Design review of a minibinder against an antitoxin domain

The target is the antitoxin Xre/MbcA/ParS-like toxin-binding domain-containing protein from Magnetospirillum.

Target sequence: MFKTQEDMTRGIAAAFAILDRWRLSQAEINGVLGFPFGTQIAEWRRGELSSMPSDVVRRFGYVVAIYRVIQKLPTGIDWLRQPIPDLDNQSPLVRMASGDVEDLRIVRDRFERILKRQQA

Starting binder: KKLTPSEQIIYLRLKLLLKLLKEKAKKAGKPSKKTKFAMKAVKENLDLFKDSDLDGIDEKMLPESIKKKAKKQVDKIEEQAEKEAKKKAKKKKK

Predicted structure:
Amino acid sequence: MFKTQEDMTRGIAAAFAILDRWRLSQAEINGVLGFPFGTQIAEWRRGELSSMPSDVVRRFGYVVAIYRVIQKLPTGIDWLRQPIPDLDNQSPLVRMASGDVEDLRIVRDRFERILKRQQA
Amino acid sequence: KKLTPSEQIIYLRLKLLLKLLKEKAKKAGKPSKKTKFAMKAVKENLDLFKDSDLDGIDEKMLPESIKKKAKKQVDKIEEQAEKEAKKKAKKKKK
Repeated sequence: MFKTQEDMTRGIAAAFAILDRWRLSQAEINGVLGFPFGTQIAEWRRGELSSMPSDVVRRFGYVVAIYRVIQKLPTGIDWLRQPIPDLDNQSPLVRMASGDVEDLRIVRDRFERILKRQQA
Repeated sequence: KKLTPSEQIIYLRLKLLLKLLKEKAKKAGKPSKKTKFAMKAVKENLDLFKDSDLDGIDEKMLPESIKKKAKKQVDKIEEQAEKEAKKKAKKKKK
């Protein structure tokens, strides 16, 4: 028997550590997470995850996935603030902090494409 | 204090979301509980910008892709706020 709550808590803590490592402002973090209350963010950082919206769970997953790809790219986190043609000349961070969870998926997919091109 | 490009877009999006939530509340005559909580969340996020230099920031700077999704984003914020309200109601019952 596995502990789904415990695994989720560890994944969310990792996602917050990533957001902090990216040196995002609080406004940028809130946009990535869909503009929650400050009290909700504090609860999630403490591992209090009951009744968490499924969109927020997906957001944390995308944050981790994006981090993993960026770590393999030259210059790493500098990519987040660089306008990219594949994102309509928006920076990944502008898209990620839009509040739309699908923009996080799109950013992940675009970074995976960029990585494949550089590894070819 | 100057805003980064991403912070400018966040600010504009929050302003648009608050406008849409206020319009929704007006149409209904008064805001529903989920609309009230969503407005509170958006206003709380807007407070992060209270000491920022907002000169030269214009709604036209907001990408059309984000504007087109705005009503869906309102619904998502209300959903999130409703879930938080239900959580608080359960705690009080217990």

All structures and binding outcomes here are computational predictions, untested by experiment.

1. The first substitution was L17R, in binder helix 1, where the leucine lay against target F35. Computed binding stayed about level, and the starting design remained the parent sequence. The arginine still touched F35 and added a hydrogen bond to the target's S98 backbone, so its long carbon stem probably stood in for leucine.

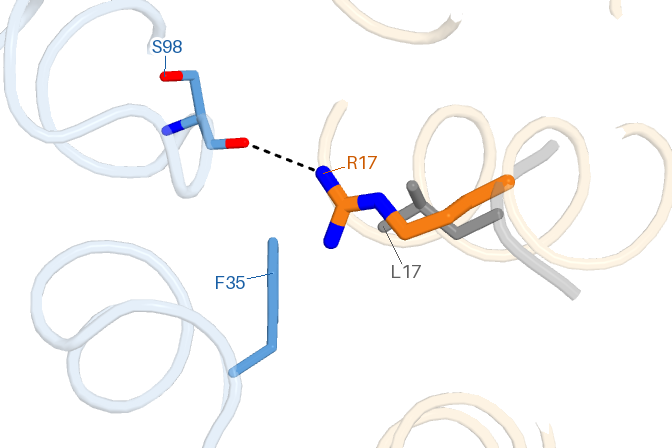
Binder L17R beside target F35 and S98, with the old side chain gray, the new one orange and the target's residues blue. Throughout, dashed lines are the polar contacts of just the one model drawn; the text follows the consensus of the predictions, so the two can differ.

2. E44I, in helix 2, replaced a glutamate that rested on target F37 and hydrogen-bonded to the backbone of target G38. Computed binding went down. Isoleucine kept the F37 contact but has no polar group to offer G38, which may explain the decline.

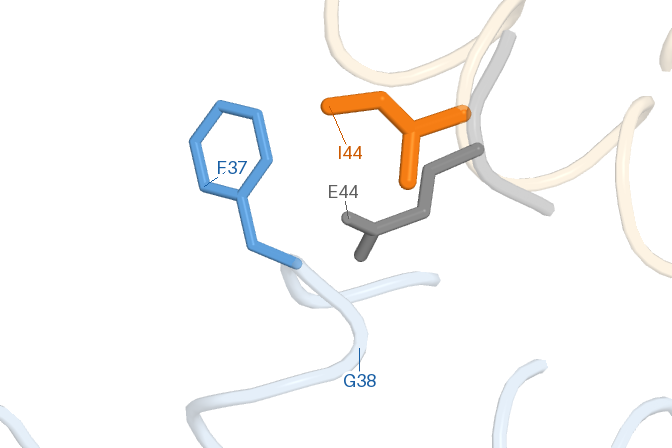
Binder E44I with target F37 and G38.

3. Further along helix 2, F49R exchanged a ring that covered target A27. This step sent computed binding sharply down. The arginine left A27 and only grazed target S25, while binder N45 lost its bond to the target's P36 backbone. A flexible, charged side chain was probably a poor cover for alanine's methyl group.

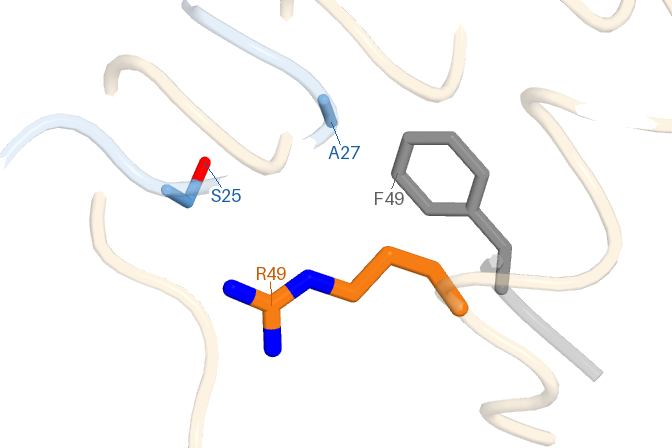
Binder F49R with target S25 and A27.

4. R13W and K69Y came together. In helix 1, R13 touched target F35 and S98 and bonded to the S98 backbone; in helix 3, K69 formed salt bridges with target D100 and D103. Computed binding fell a long way. Tryptophan reproduced the arginine's contacts, whereas tyrosine made no lasting contact with the target. The lost salt bridges are a plausible cause, though neither substitution was tested alone.

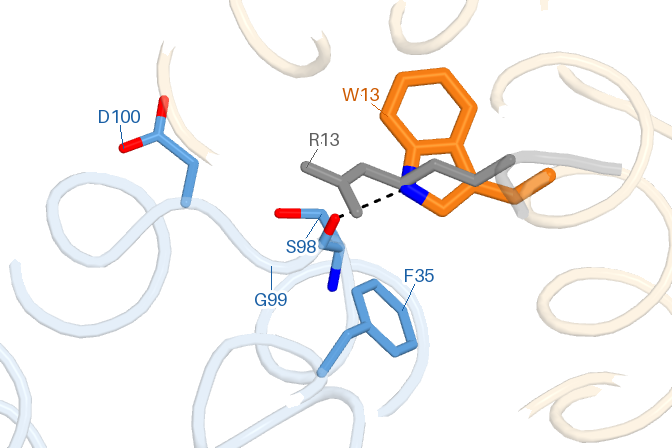
Binder R13W with target F35, S98, G99 and D100.

5. L48F enlarged a helix 2 side chain that sat against target Q26 and A27. The result was lower computed binding. The ring touched Q26 and N30 on the target but no longer A27, suggesting that leucine fitted this spot more closely.

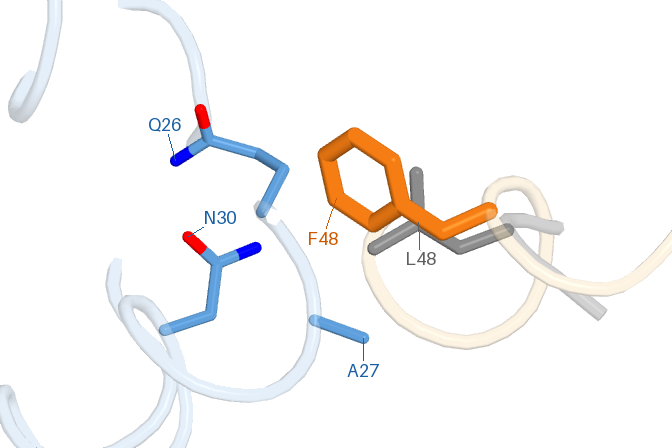
Binder L48F with target Q26, A27 and N30.

6. K87R, in helix 3, altered a lysine that formed a salt bridge with target E43 and leaned on target S51. Computed binding went up, and this design became the parent sequence. Arginine kept both interactions. Its broad guanidinium group may pair with glutamate more favorably, but the contacts alone do not explain the gain.

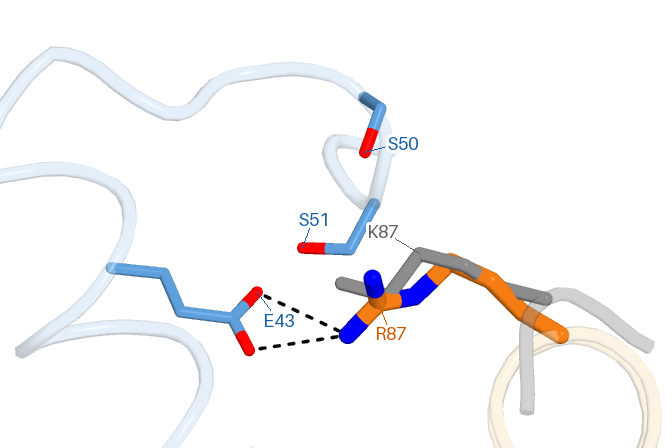
Binder K87R with target E43, S50 and S51.

7. This step combined L14V in helix 1 with F37R in helix 2. Binder L14 lay on target F35, and the binder's own F37 only brushed the target's F37. Computed binding dropped. Both new residues made much the same contacts as before, but binder I10 came away from F35 and binder T4 lost its hydrogen bond to target E28. The shorter valine may have loosened the packing around F35, although the arginine could also be responsible.

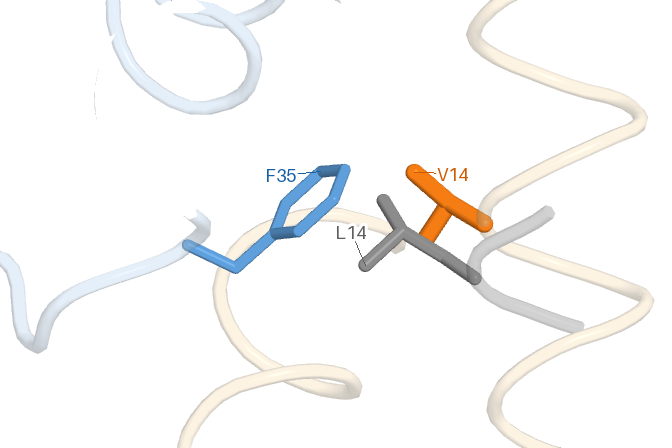
Binder L14V with target F35.

8. L14R, N45T and E84D touched all three helices. Binder L14 and N45 both met target F35, and N45 also hydrogen-bonded to target N30. Binder E84 lay against target F37 and Q40, near the like charge of E43. Computed binding went down steeply. Arginine and threonine still reached F35, but the N30 bond disappeared, aspartate made no steady target contact, and binder R87 lost its salt bridge. The shorter side chains at 45 and 84 probably lacked reach, though the loss cannot be assigned to one substitution.

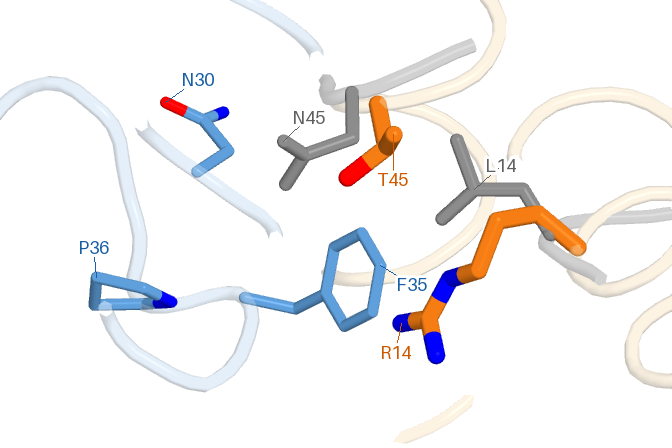
Binder N45T and L14R with target N30, F35 and P36.

9. E84F and R87Q changed two neighbors in helix 3, the first resting on target F37 and Q40, the second paired with target E43 and touching S51. There was little change in computed binding, so the parent sequence stood. Phenylalanine kept the packing without a negative charge near E43, and glutamine bonded to the S51 backbone. Binder K88 took over the E43 salt bridge, which may have made up for the missing arginine.

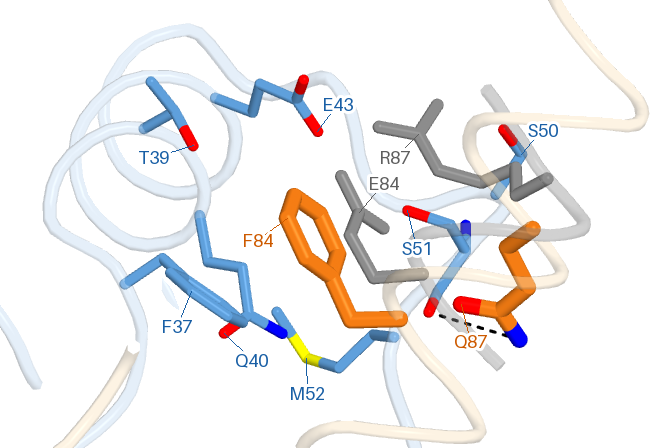
Binder E84F and R87Q with nearby target residues, including F37, Q40, E43 and S51.

10. Next came E7Q, N45R and F49Q. In helix 1, E7 hydrogen-bonded to target S25 and lay against E28 despite their shared charge; binder N45 met target N30 and F35, and binder F49 covered A27. Computed binding went far down. The complex could not be modelled with confidence, so no new contacts can be described. Positions 45 and 49 had both been altered in earlier large losses, which casts suspicion on them without clearing E7Q.

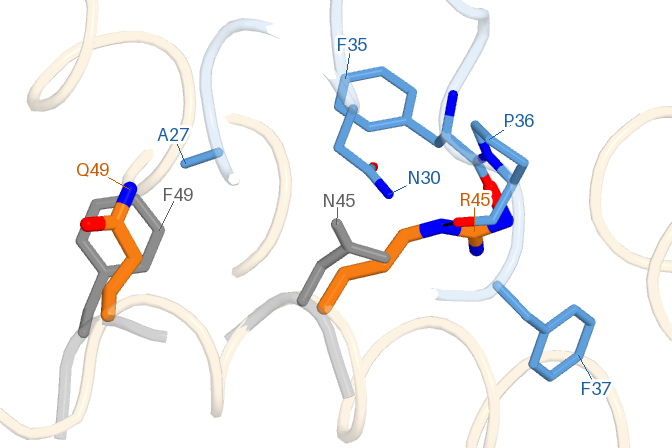
Binder N45R and F49Q with target A27, N30, F35, P36 and F37.

11. S6V was paired with F37Y. Near the start of helix 1, S6 hydrogen-bonded to target E28 and touched L93 and V94, while binder F37 skimmed target F37. Computed binding rose, and both substitutions entered the parent sequence. Valine gave up the hydrogen bond and nestled against E28 and L93, and binder I9 gained contact with V94. With the tyrosine still only skimming the target, better nonpolar packing around position 6 is the likelier explanation, though it was not isolated.

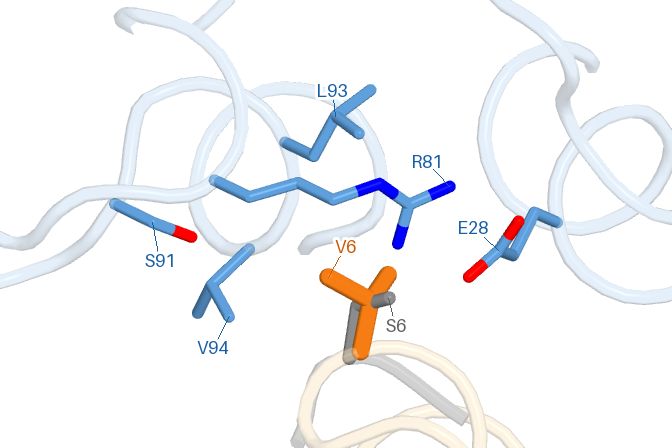
Binder S6V with target E28, R81, S91, L93 and V94.

12. The substitutions here were L17S, A41E and P63Q. Binder L17 touched target F35, A41 in helix 2 sat against target F37, and P63, in a loop, lightly met target Q90. A large fall in computed binding followed. Serine lost hold of the target, glutamate lay against P36 and F37, and glutamine hydrogen-bonded to Q90. Uncovering F35 and pressing a charge onto nonpolar residues may each have cost more than the new bond returned.

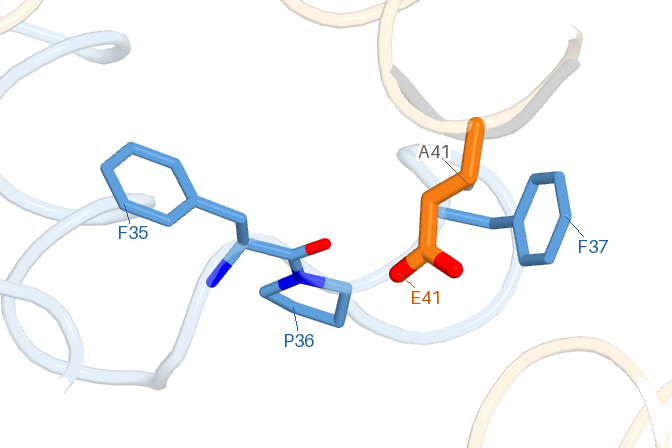
Binder A41E with target F35, P36 and F37.

13. A81Y put a large ring in helix 3 where alanine had touched target F37. Computed binding declined. Tyrosine kept that contact and bonded to the target's F35 backbone, but binder L17 lost F35, Q80 lost target P53, and R13 lost a bond to the target's A97 backbone. The extra bulk seems to have unsettled the surrounding interface.

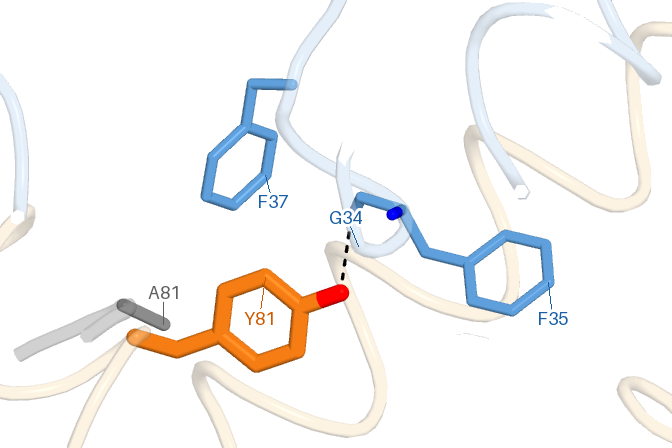
Binder A81Y with target G34, F35 and F37.

14. E84I replaced the glutamate lying on target F37 and Q40, close to E43. Computed binding held roughly steady, and the substitution was not kept. Isoleucine also reached target P36, W44 and P53, but binder R13 lost its bonds to the target backbone and L17 left F35. These gains and losses may have cancelled.

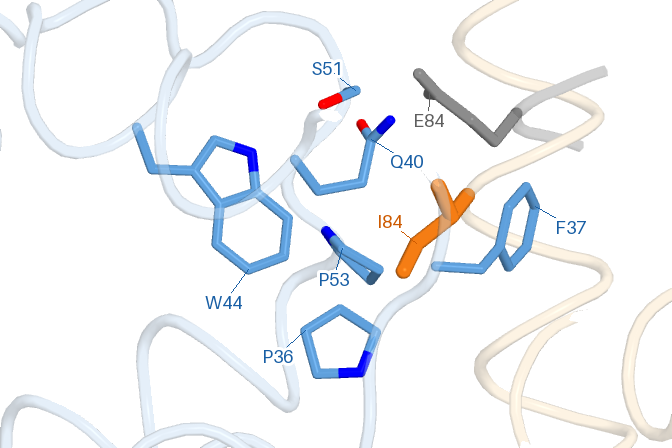
Binder E84I with target P36, F37, Q40, W44, S51 and P53.

15. Q8K and R13N in helix 1 were combined with Q73N in helix 3. Binder Q8 had no stable target contact, R13 touched target F35 and S98 and bonded to the A97 and S98 backbone, and Q73 rested on target G99. Up went computed binding, and all three passed into the parent sequence. K8 stayed clear of the target, both asparagines bonded to the S98 backbone, and N73 still touched G99. Binder K69 and K72 gained salt bridges to target D100, and S65 bonded to target Q90. The shorter side chains may have let helix 3 settle against this loop, but the credit belongs to the group.

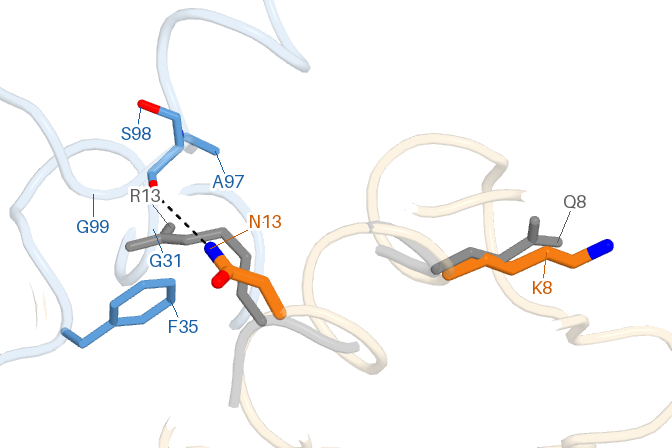
Binder R13N and Q8K with target G31, F35, A97, S98 and G99.

16. L17E, F49I and R87L were made together. Binder L17 lay on target F35, F49 covered target A27, and R87 paired with target E43, bonded to S50 and touched S51. Computed binding went down. Glutamate left F35 and only grazed S98, isoleucine kept A27, and leucine met S51, M52 and P53 without the polar interactions. Reduced cover on F35, which binder I77 also left, and the missing salt bridge are both plausible causes.

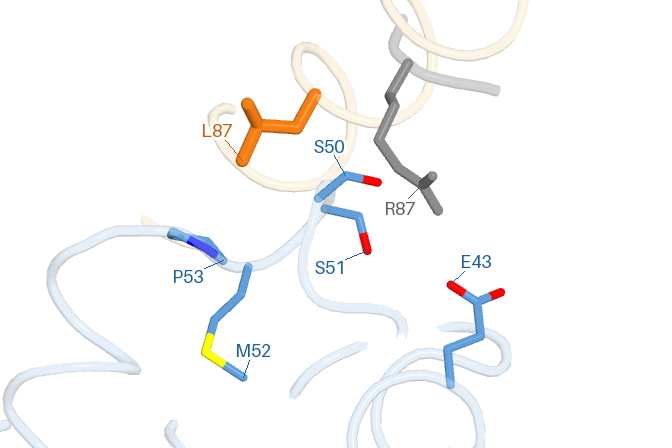
Binder R87L with target E43, S50, S51, M52 and P53.

The best design came from step 15 and carried S6V, Q8K, R13N, F37Y, Q73N and K87R. Its predicted binding was far above that of the starting design, and its interface was modelled with confidence.

Final binder: KKLTPVEKIIYLNLKLLLKLLKEKAKKAGKPSKKTKYAMKAVKENLDLFKDSDLDGIDEKMLPESIKKKAKKNVDKIEEQAEKEAKRKAKKKKK

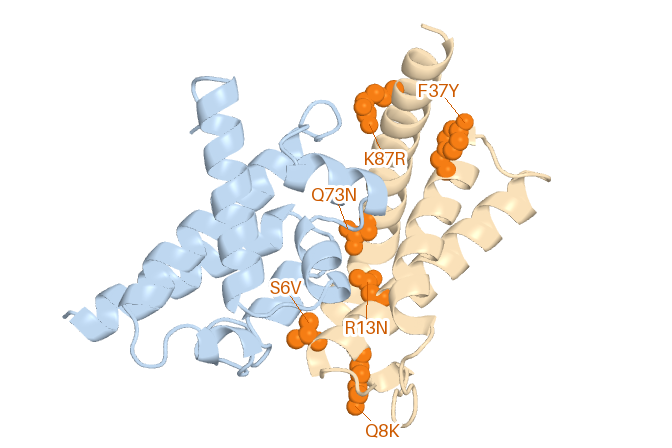
The final complex, with the target pale blue, the binder pale orange and side chains that differ from the start shown as orange spheres.

Against this target, the predictions favor nonpolar cover for its two phenylalanines: binder I10, L14, L17 and I77 around target F35, and the small A41 and A81 against target F37. Position 17 also accepted arginine's long stem, and position 84 accepted isoleucine without a net gain. Target A27 appears best served by binder L48 and F49, and the target's L93 and V94 patch by a small hydrophobic residue such as V6.

Around this core, the predictions favor binder asparagines at 13 and 73 for the target's S98 backbone, N45 for target N30, and E44 for the G38 backbone. They also favor lysines at binder 69 and 72 facing the acidic patch at target D100 and D103, and arginine at 87 facing E43. On the evidence of single substitutions, the binder should avoid large rings at 48 and 81, arginine at 49 and the loss of the polar group at 44. Combined steps argue less firmly against replacing N45 or K69, short polar or acidic residues at 17, and a charge at 41. An added contact was not enough in itself, and often came at the expense of existing ones.